# Reading a Binder Interface, One Mutation at a Time: An SDR Family Oxidoreductase

The target is an SDR family oxidoreductase from Acetobacter.

Target sequence: MRLALLDQDGDALGALASALPVDVLTVVGDVTDNTVLLRLRDETLTRFGDVGLLVNNVGVLSKAGPWASPDEWDRTLNVNFRAVLSTQHLFAPYMIAANRPSAVVNLGSKEGITTPPGHAAYSVAKAAVKVLTEQLAHQLLVSTGGTVSAHLLVPGLYMDPHEFPRQGRAS

Starting binder: DDDDDDDAAADNSPVVKIMKKLFKEGIDDDDVEITAEKDDDGRYRITVRDADGEVEMSVDFKDDPDSAAVINLDAKKLKLN

Here is the predicted structure of the unmutated complex.
């Protein structure tokens, strides 16, 4: 499997790509920039033809409270949620049409579930990623019979059941 | 082949190495076990287990030379070397 990697840090991305023993497409840019995301999609499809795995990993911790400035809220939501939504929008139709064994993985956060005080905008964004991923998974099941799947990775989910419910477990 | 070298072959995959690092370092997580294996159909399976060994997530994909993994990341934090 080849790699298409997106990061803002061109030097770090270049060093990573040079260390990998496979064909790597690099795109340097901001995940909140739709022009960057379009380039990532179009270059990936042109160079590699197919997408077997989509990983939305970028996130930024934020201490923006419930009445923090609109700019702080927008920044938090755009990086942690909107970027995931925009990336899914651009890639999912091609993955569905190909209907090959493939997956979307969205990295969530325990904070999107437990909502600790002091991280309001971040918790909202990560809760939205959770809901978005669940909605995508349901639609992929309907559209592809599970050939294309979606997953939310949240490290807090496997911890103490008293913090949040586990899938299909009583306690 | 079938079984003996499946985990070793999966661990050598650059995609699997990146996924393991992203799941470990990009997540505030202290007792998650992440394993990769190749199934009977030639698909890779990445499995995330909690401290009790319970499967929290299992992601299946085909590590095909004719397809790509598309990943947005923070390359400075990944530290594969």
């Amino acid at each position: 499997m080849r790699l298409a990697l997106l990061d803002q840090d061109g030097d770090a991305l270049g060093a990573l790509a040079s260390a990998l023993p496979v064909d790597v497409l690099t795109v340097v840019g901001d995940v909140t920039d739709n022009t960057v995301l379009l380039r990532l999609r179009d270059e990936t499809l042109t160079r590699f033809g197919d997408v077997g795995l989509l990983v939305n990993n970028v996130g930024v911790l934020s201490k923006a409270g419930p009445w923090a400035s609109p700019d702080e809220w927008d920044r938090t939501l755009n990086v942690n949620f909107r970027a995931v939504l925009s990336t899914q929008h651009l890639f999912a139709p091609y993955m569905i049409a190909a209907n090959r064994p493939s997956a979307v993985v969205n990295l969530g956060s325990k904070e999107g579930i437990t909502t600790p005080p002091g991280h309001a905008a971040y918790s909202v964004a990560k809760a939205a990623v959770k809901v978005l991923t669940e909605q995508l998974a349901h639609q992929l099941l309907v559209s592809t019979g599970g050939t294309v799947s979606a997953h939310l990775l949240v490290p807090g989910l496997y911890m103490d059941p008293h913090e949040f419910p586990r899938q299909g477990r009583a306690s | 082949d079938d079984d003996d070298d499946d985990d070793a072959a999966a661990d050598n995959s650059p995609v699997v190495k990146i996924m393991k690092k992203l799941f470990k370092e990009g997540i505030d997580d202290d007792d998650v076990e992440i394993t990769a294996e190749k199934d009977d159909d030639g698909r890779y399976r990445i499995t995330v287990r909690d401290a009790d060994g319970e499967v929290e997530m299992s992601v299946d994909f085909k590590d095909d030379p004719d397809s790509a993994a598309v990943i947005n990341l923070d390359a400075k934090k990944l530290k594969l070397n």

Every structure and binding effect described here is a computed prediction; nothing was measured in a laboratory.

## 1. Mutant K62V

Problem: Lys62 lies in the binder's third strand, where it only grazes the target's Met1 and Pro101. If K62V were adopted, would it be worth keeping for binding purposes?

Solution: Not especially; predicted binding barely changes, and the parent sequence stays as it is. Val62 packs against the target's Pro101 and pairs with it backbone to backbone. Lys62 had no oppositely charged partner on the target, so giving up its charge probably costs little.

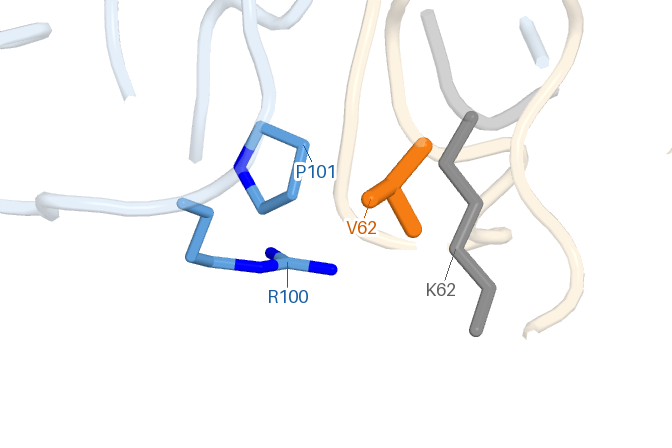
Close-up of K62V, with the target's Arg100 and Pro101 in blue, the old side chain in gray and the new one in orange. Only one of the repeated predictions is pictured each time, with dashes for its possible hydrogen bonds; some don't hold up in repeat predictions, and the text doesn't count them.

## 2. Mutant V70L

Problem: Val70, in the binder's fourth strand, fills a greasy pocket formed by the target's Leu40, Thr44, Val51, Leu54 and Phe91. Its backbone pairs with the target's Leu53 and Val55. Is the V70L variant likely to gain or lose affinity for the target?

Solution: It is predicted to lose affinity, so Val70 stays. Leu70 keeps all of those contacts and adds one with the target's Ala4. More contact is not better here, perhaps because the larger side chain crowds a pocket that valine already fills.

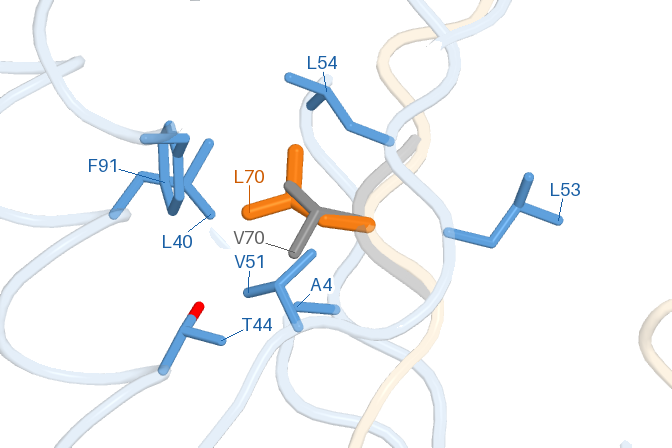
Close-up of V70L, with the target's Ala4, Leu40, Thr44, Val51, Leu53, Leu54 and Phe91.

## 3. Mutant D66N

Problem: Asp66 sits in the loop before the binder's fourth strand, lightly touching the target's Phe48 and Asp50. If D66N were made, would you call the predicted result a stronger or weaker binder?

Solution: Neither; the mutant is modelled as comparable to the parent sequence, which is kept. Asn66 still makes only light contacts, now also reaching the target's Arg2 and Gly49. The mutation removes a negative charge at nearly constant size, and that charge seems to matter little here.

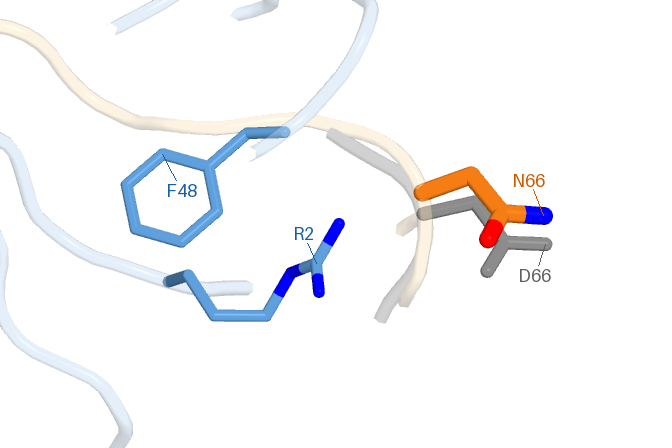
Close-up of D66N, with the target's Arg2 and Phe48.

## 4. Mutant E56M

Problem: Glu56, in the binder's third strand, rests against the target's Tyr158. Would E56M hurt how this binder sticks to the target?

Solution: No, there is likely no real effect, according to the prediction, and Glu56 remains in the parent sequence. Met56 makes no steady contact with the target at all. The touch on Tyr158 is lost without a visible penalty, which suggests that it contributes little.

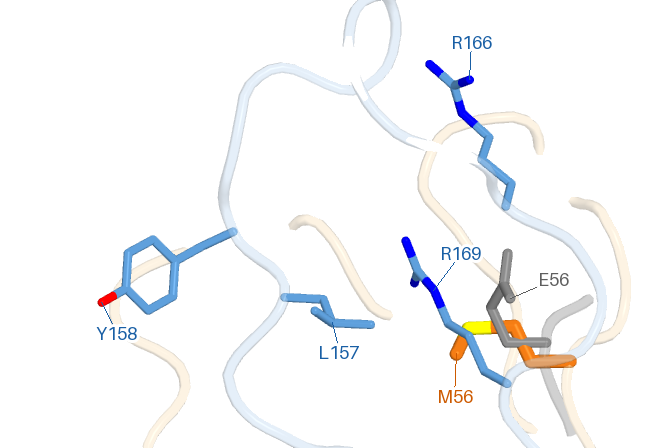
Close-up of E56M, with the target's Leu157, Tyr158, Arg166 and Arg169.

## 5. Mutant I27R

Problem: Ile27 lies in the loop after the binder's second helix, packed against the target's Pro155. If I27R were the only difference from the parent sequence, would predicted binding remain the same?

Solution: No, it would increase. I27R is carried forward into a new parent sequence. The arginine side chain hydrogen-bonds to the backbone of the target's Val154, replacing the greasy contact with Pro155. A long, polar side chain that can form this bond probably suits the spot better than isoleucine, which cannot.

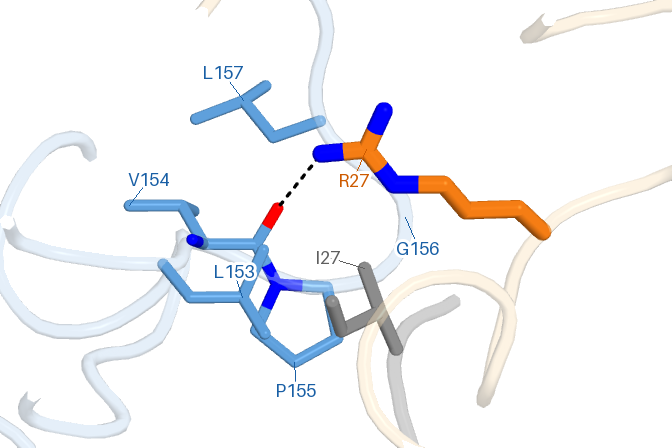
Close-up of I27R, with the old binder laid onto the new pose and the target's Leu153, Val154, Pro155, Gly156 and Leu157.

## 6. Mutant N72F

Problem: Asn72, in the binder's fourth strand, packs among the target's Leu6, Val31, Asn56 and Val58. Its side chain also hydrogen-bonds to Asn56 and to the backbone of Asn57 and Val58. Does the N72F mutation make this a weaker binder of the target?

Solution: Not weaker, just equivalent, as far as the prediction can tell; the parent sequence keeps Asn72. Phe72 loses the side-chain hydrogen bonds but packs more widely, adding the target's Leu37, Leu40 and Thr87. The extra aromatic packing probably offsets the lost polar contacts.

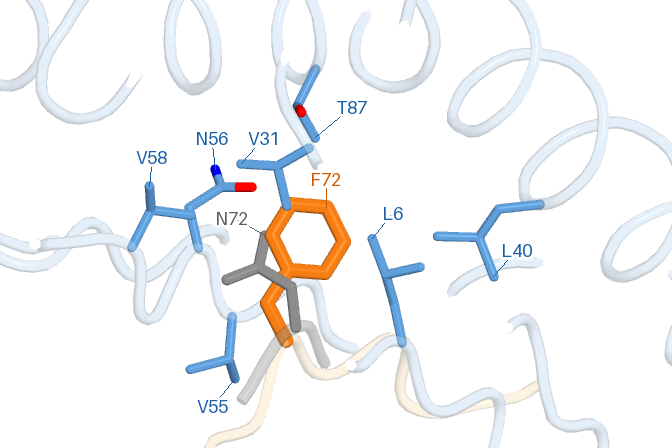
Close-up of N72F, with the target's Leu6, Val31, Leu40, Val55, Asn56, Val58 and Thr87.

## 7. Mutant D74I

Problem: Asp74 is in the loop following the binder's fourth strand, close to the target's Asp7, which is also negatively charged. If D74I were adopted, would it be worth keeping for binding purposes?

Solution: No, predicted binding declines sharply, and Asp74 is retained. The mutant's placement on the target is too uncertain for its contacts to be read. Removing a like-charge clash might have been expected to help, so the contacts offer no explanation for the size of this loss.

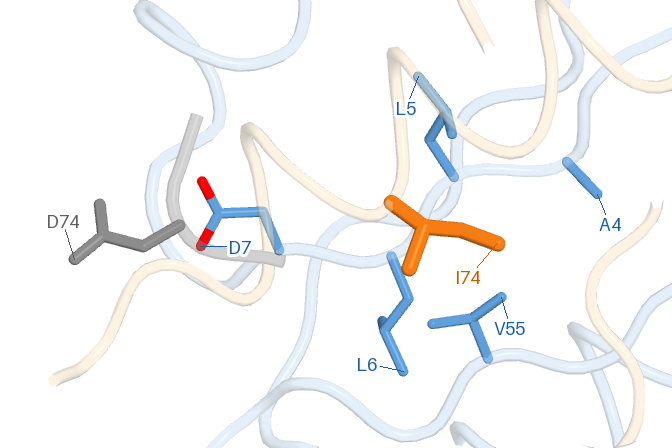
Close-up of D74I, with the variant laid onto the earlier design's pose and the target's Ala4, Leu5, Leu6, Asp7 and Val55.

## 8. Mutant F23M

Problem: Phe23, in the binder's second helix, packs on the target's Leu153. Is the F23M variant likely to gain or lose affinity for the target?

Solution: It is predicted to gain affinity, and the parent sequence now carries both I27R and F23M. Met23 still packs on Leu153, while the binder's Met19 and Met57 both reach the target's Val105. A slimmer, more flexible side chain may leave its neighbors more room, though the contacts explain the gain only in part.

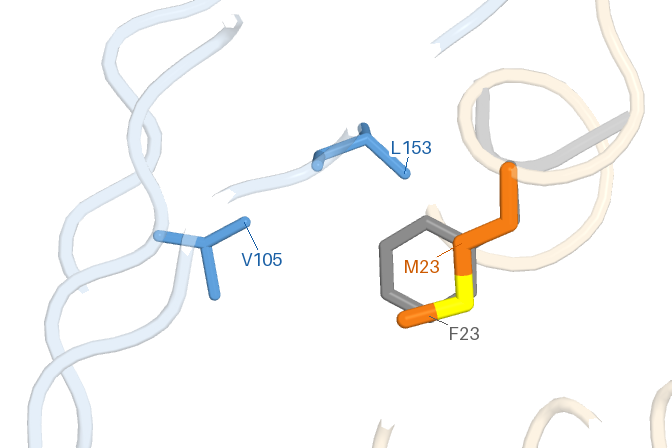
Close-up of F23M, with the target's Val105 and Leu153.

## 9. Mutant A69S

Problem: Ala69, in the binder's fourth strand, packs on the target's Met1 and Leu53 and pairs through its backbone with Arg2 and Ala4. If A69S were made, would you expect a stronger or weaker binder?

Solution: Neither; the prediction puts it level with the parent sequence, which is unchanged. Ser69 keeps the backbone pairing and the Leu53 contact but loses Met1. Serine is nearly as small as alanine, which probably explains why it is tolerated.

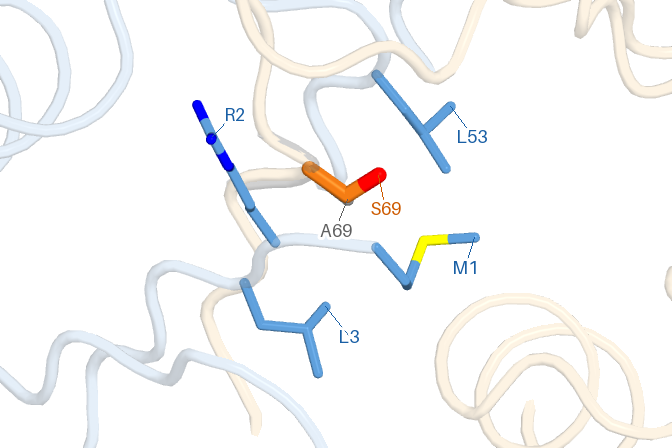
Close-up of A69S, with the target's Met1, Arg2, Leu3 and Leu53.

## 10. Mutant R27I

Problem: This mutation returns position 27 to isoleucine, now alongside Met23. Arg27 hydrogen-bonds to the backbone of the target's Val154. Would R27I hurt how this binder sticks to the target?

Solution: Yes, it's predicted to hurt, so Arg27 stays. Ile27 packs on the target's Pro155, Gly156 and Tyr158, but the hydrogen bond to Val154 is gone. With either residue at position 23, arginine is favored over isoleucine, so its polar contact probably outweighs the greasy ones.

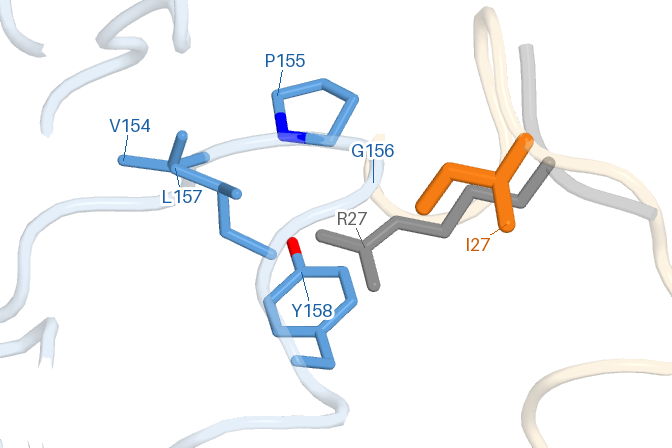
Close-up of R27I, with the target's Val154, Pro155, Gly156, Leu157 and Tyr158.

## 11. Mutant L22I

Problem: Leu22, in the binder's second helix, packs on the target's Asn57. If L22I were the only difference from the parent sequence, would predicted binding remain the same?

Solution: Yes, it would remain about the same, and Leu22 is kept. Ile22 packs on the same asparagine. The two side chains are equal in size and similarly greasy, so a near tie is unsurprising.

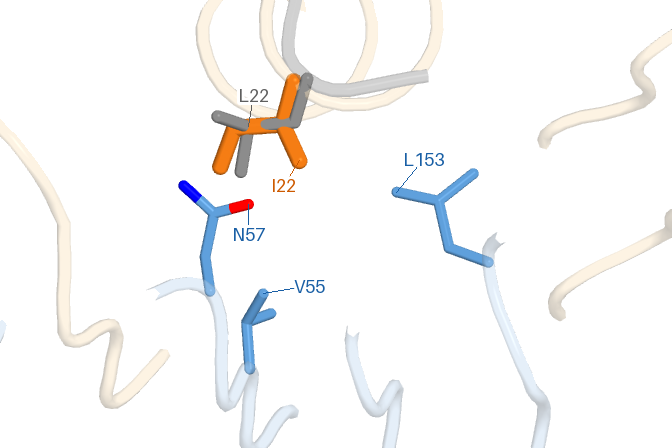
Close-up of L22I, with the target's Val55, Asn57 and Leu153.

## 12. Mutant A69I

Problem: Position 69 comes up again, with Ala69 still packed on the target's Met1 and Leu53 and paired with Arg2 and Ala4. Does A69I make this a weaker binder of the target?

Solution: Yes, a weaker binder, by prediction; the parent sequence keeps Ala69. Ile69 preserves the pairing and adds packing on the target's Leu3, yet the binder's Val15 and Ile18 lose their own contacts with Leu3. The bulk of isoleucine probably disturbs its surroundings, whereas the small serine did not cost affinity.

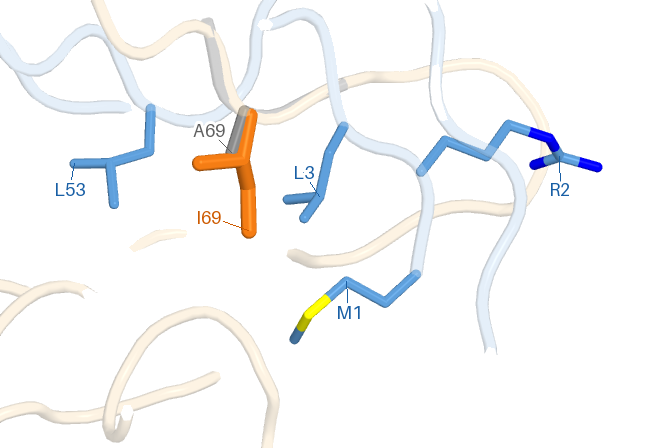
Close-up of A69I, with the target's Met1, Arg2, Leu3 and Leu53.

## 13. Mutant S58Y

Problem: Ser58, in the binder's third strand, uses its backbone to hydrogen-bond to the target's His151. If S58Y were adopted, would it be worth keeping for binding purposes?

Solution: No, binding is predicted to decline, and Ser58 remains. Tyr58 merely brushes His151. Elsewhere, Arg27 loses its hydrogen bond to Val154, and the binder's Asp64 loses its salt bridge with the target's Arg100. The much larger side chain may unsettle this region.

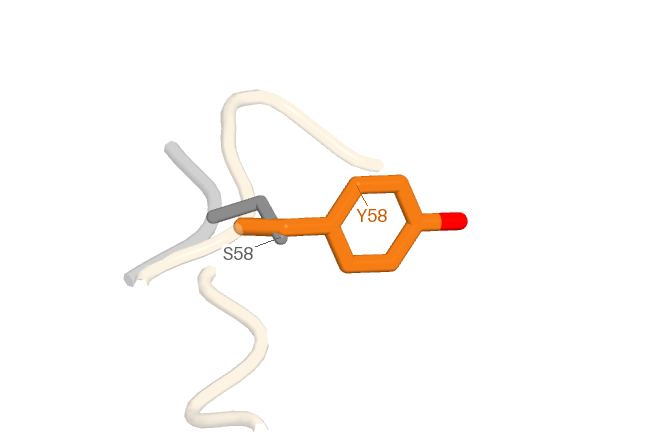
Close-up of S58Y, where no target residue is close enough to be drawn.

## 14. Mutant A75H

Problem: Ala75, in the loop after the binder's fourth strand, packs on the target's Ala12 and Leu16, and its backbone hydrogen-bonds to Asp7. Is the A75H variant likely to gain or lose affinity for the target?

Solution: It is expected to lose affinity, so the parent sequence stands. His75 keeps the backbone bond to Asp7 and gains a hydrogen bond to the target's Gln8, but it no longer packs on Ala12 or Leu16. A larger, more polar side chain is probably a poor substitute in this greasy contact.

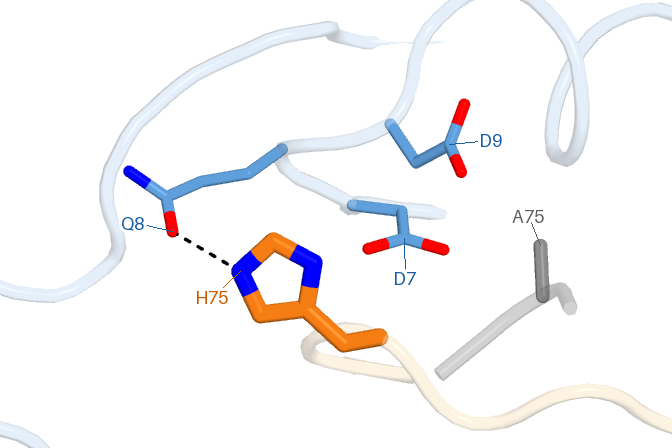
Close-up of A75H, with the old binder laid onto the new pose and the target's Asp7, Gln8 and Asp9.

## 15. Mutant E25I

Problem: Glu25, in the loop after the binder's second helix, skims the target's Pro155 and Gly156. If E25I were made, would you predict a stronger or weaker binder?

Solution: Neither; it is modelled as comparable to before, and Glu25 is kept. Ile25 packs on Pro155 and pairs backbone to backbone with Gly156. Isoleucine suits a greasy neighbor such as proline, but these added contacts bring no predicted gain.

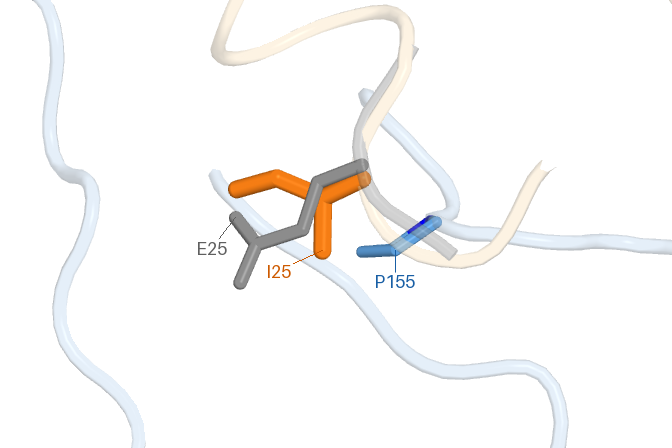
Close-up of E25I, with the target's Pro155.

## The best design

The overall best is the parent sequence carrying I27R+F23M, predicted to bind better than the starting binder. Each mutation was favored when it was added singly.

Final binder: DDDDDDDAAADNSPVVKIMKKLMKEGRDDDDVEITAEKDDDGRYRITVRDADGEVEMSVDFKDDPDSAAVINLDAKKLKLN

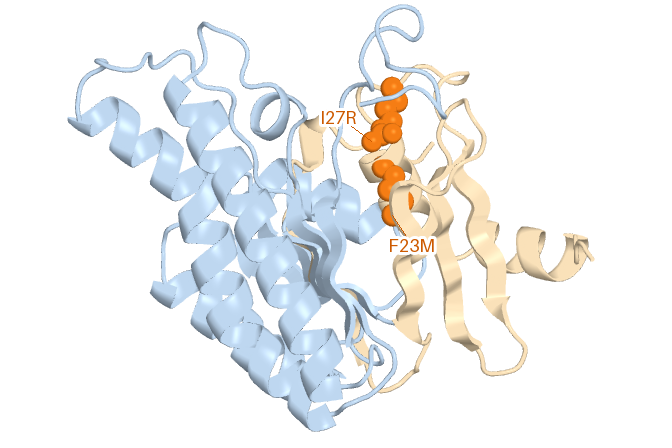
The whole final complex, with the target in pale blue, the binder in pale orange and the side chains that differ from the start as orange spheres.

## What this target wants from a binder

The predictions favor a binder whose fourth strand pairs with the target's backbone around Arg2 to Leu6 and Leu53 to Val55. Within that strand, position 70 needs a greasy side chain of valine's size, since leucine is predicted to be worse. Position 69 should stay small: alanine and serine rank alike, while isoleucine loses. Position 72 accepts either asparagine or phenylalanine.

At position 27, arginine is favored over isoleucine in both comparisons, probably for its hydrogen bond to Val154. At position 23, methionine is favored over phenylalanine, for reasons that are less clear.

The predictions advise against tyrosine at position 58, histidine at 75 and, above all, isoleucine at 74. Each rests on a single substitution, and the last has no clear explanation. Positions 22, 25, 56, 62 and 66 tolerated the one change tried at each, so they look like less promising places to seek large gains.

The broader lesson is that counting contacts can mislead: V70L and A69I both add packing yet are predicted to bind less well. Fit matters more than bulk.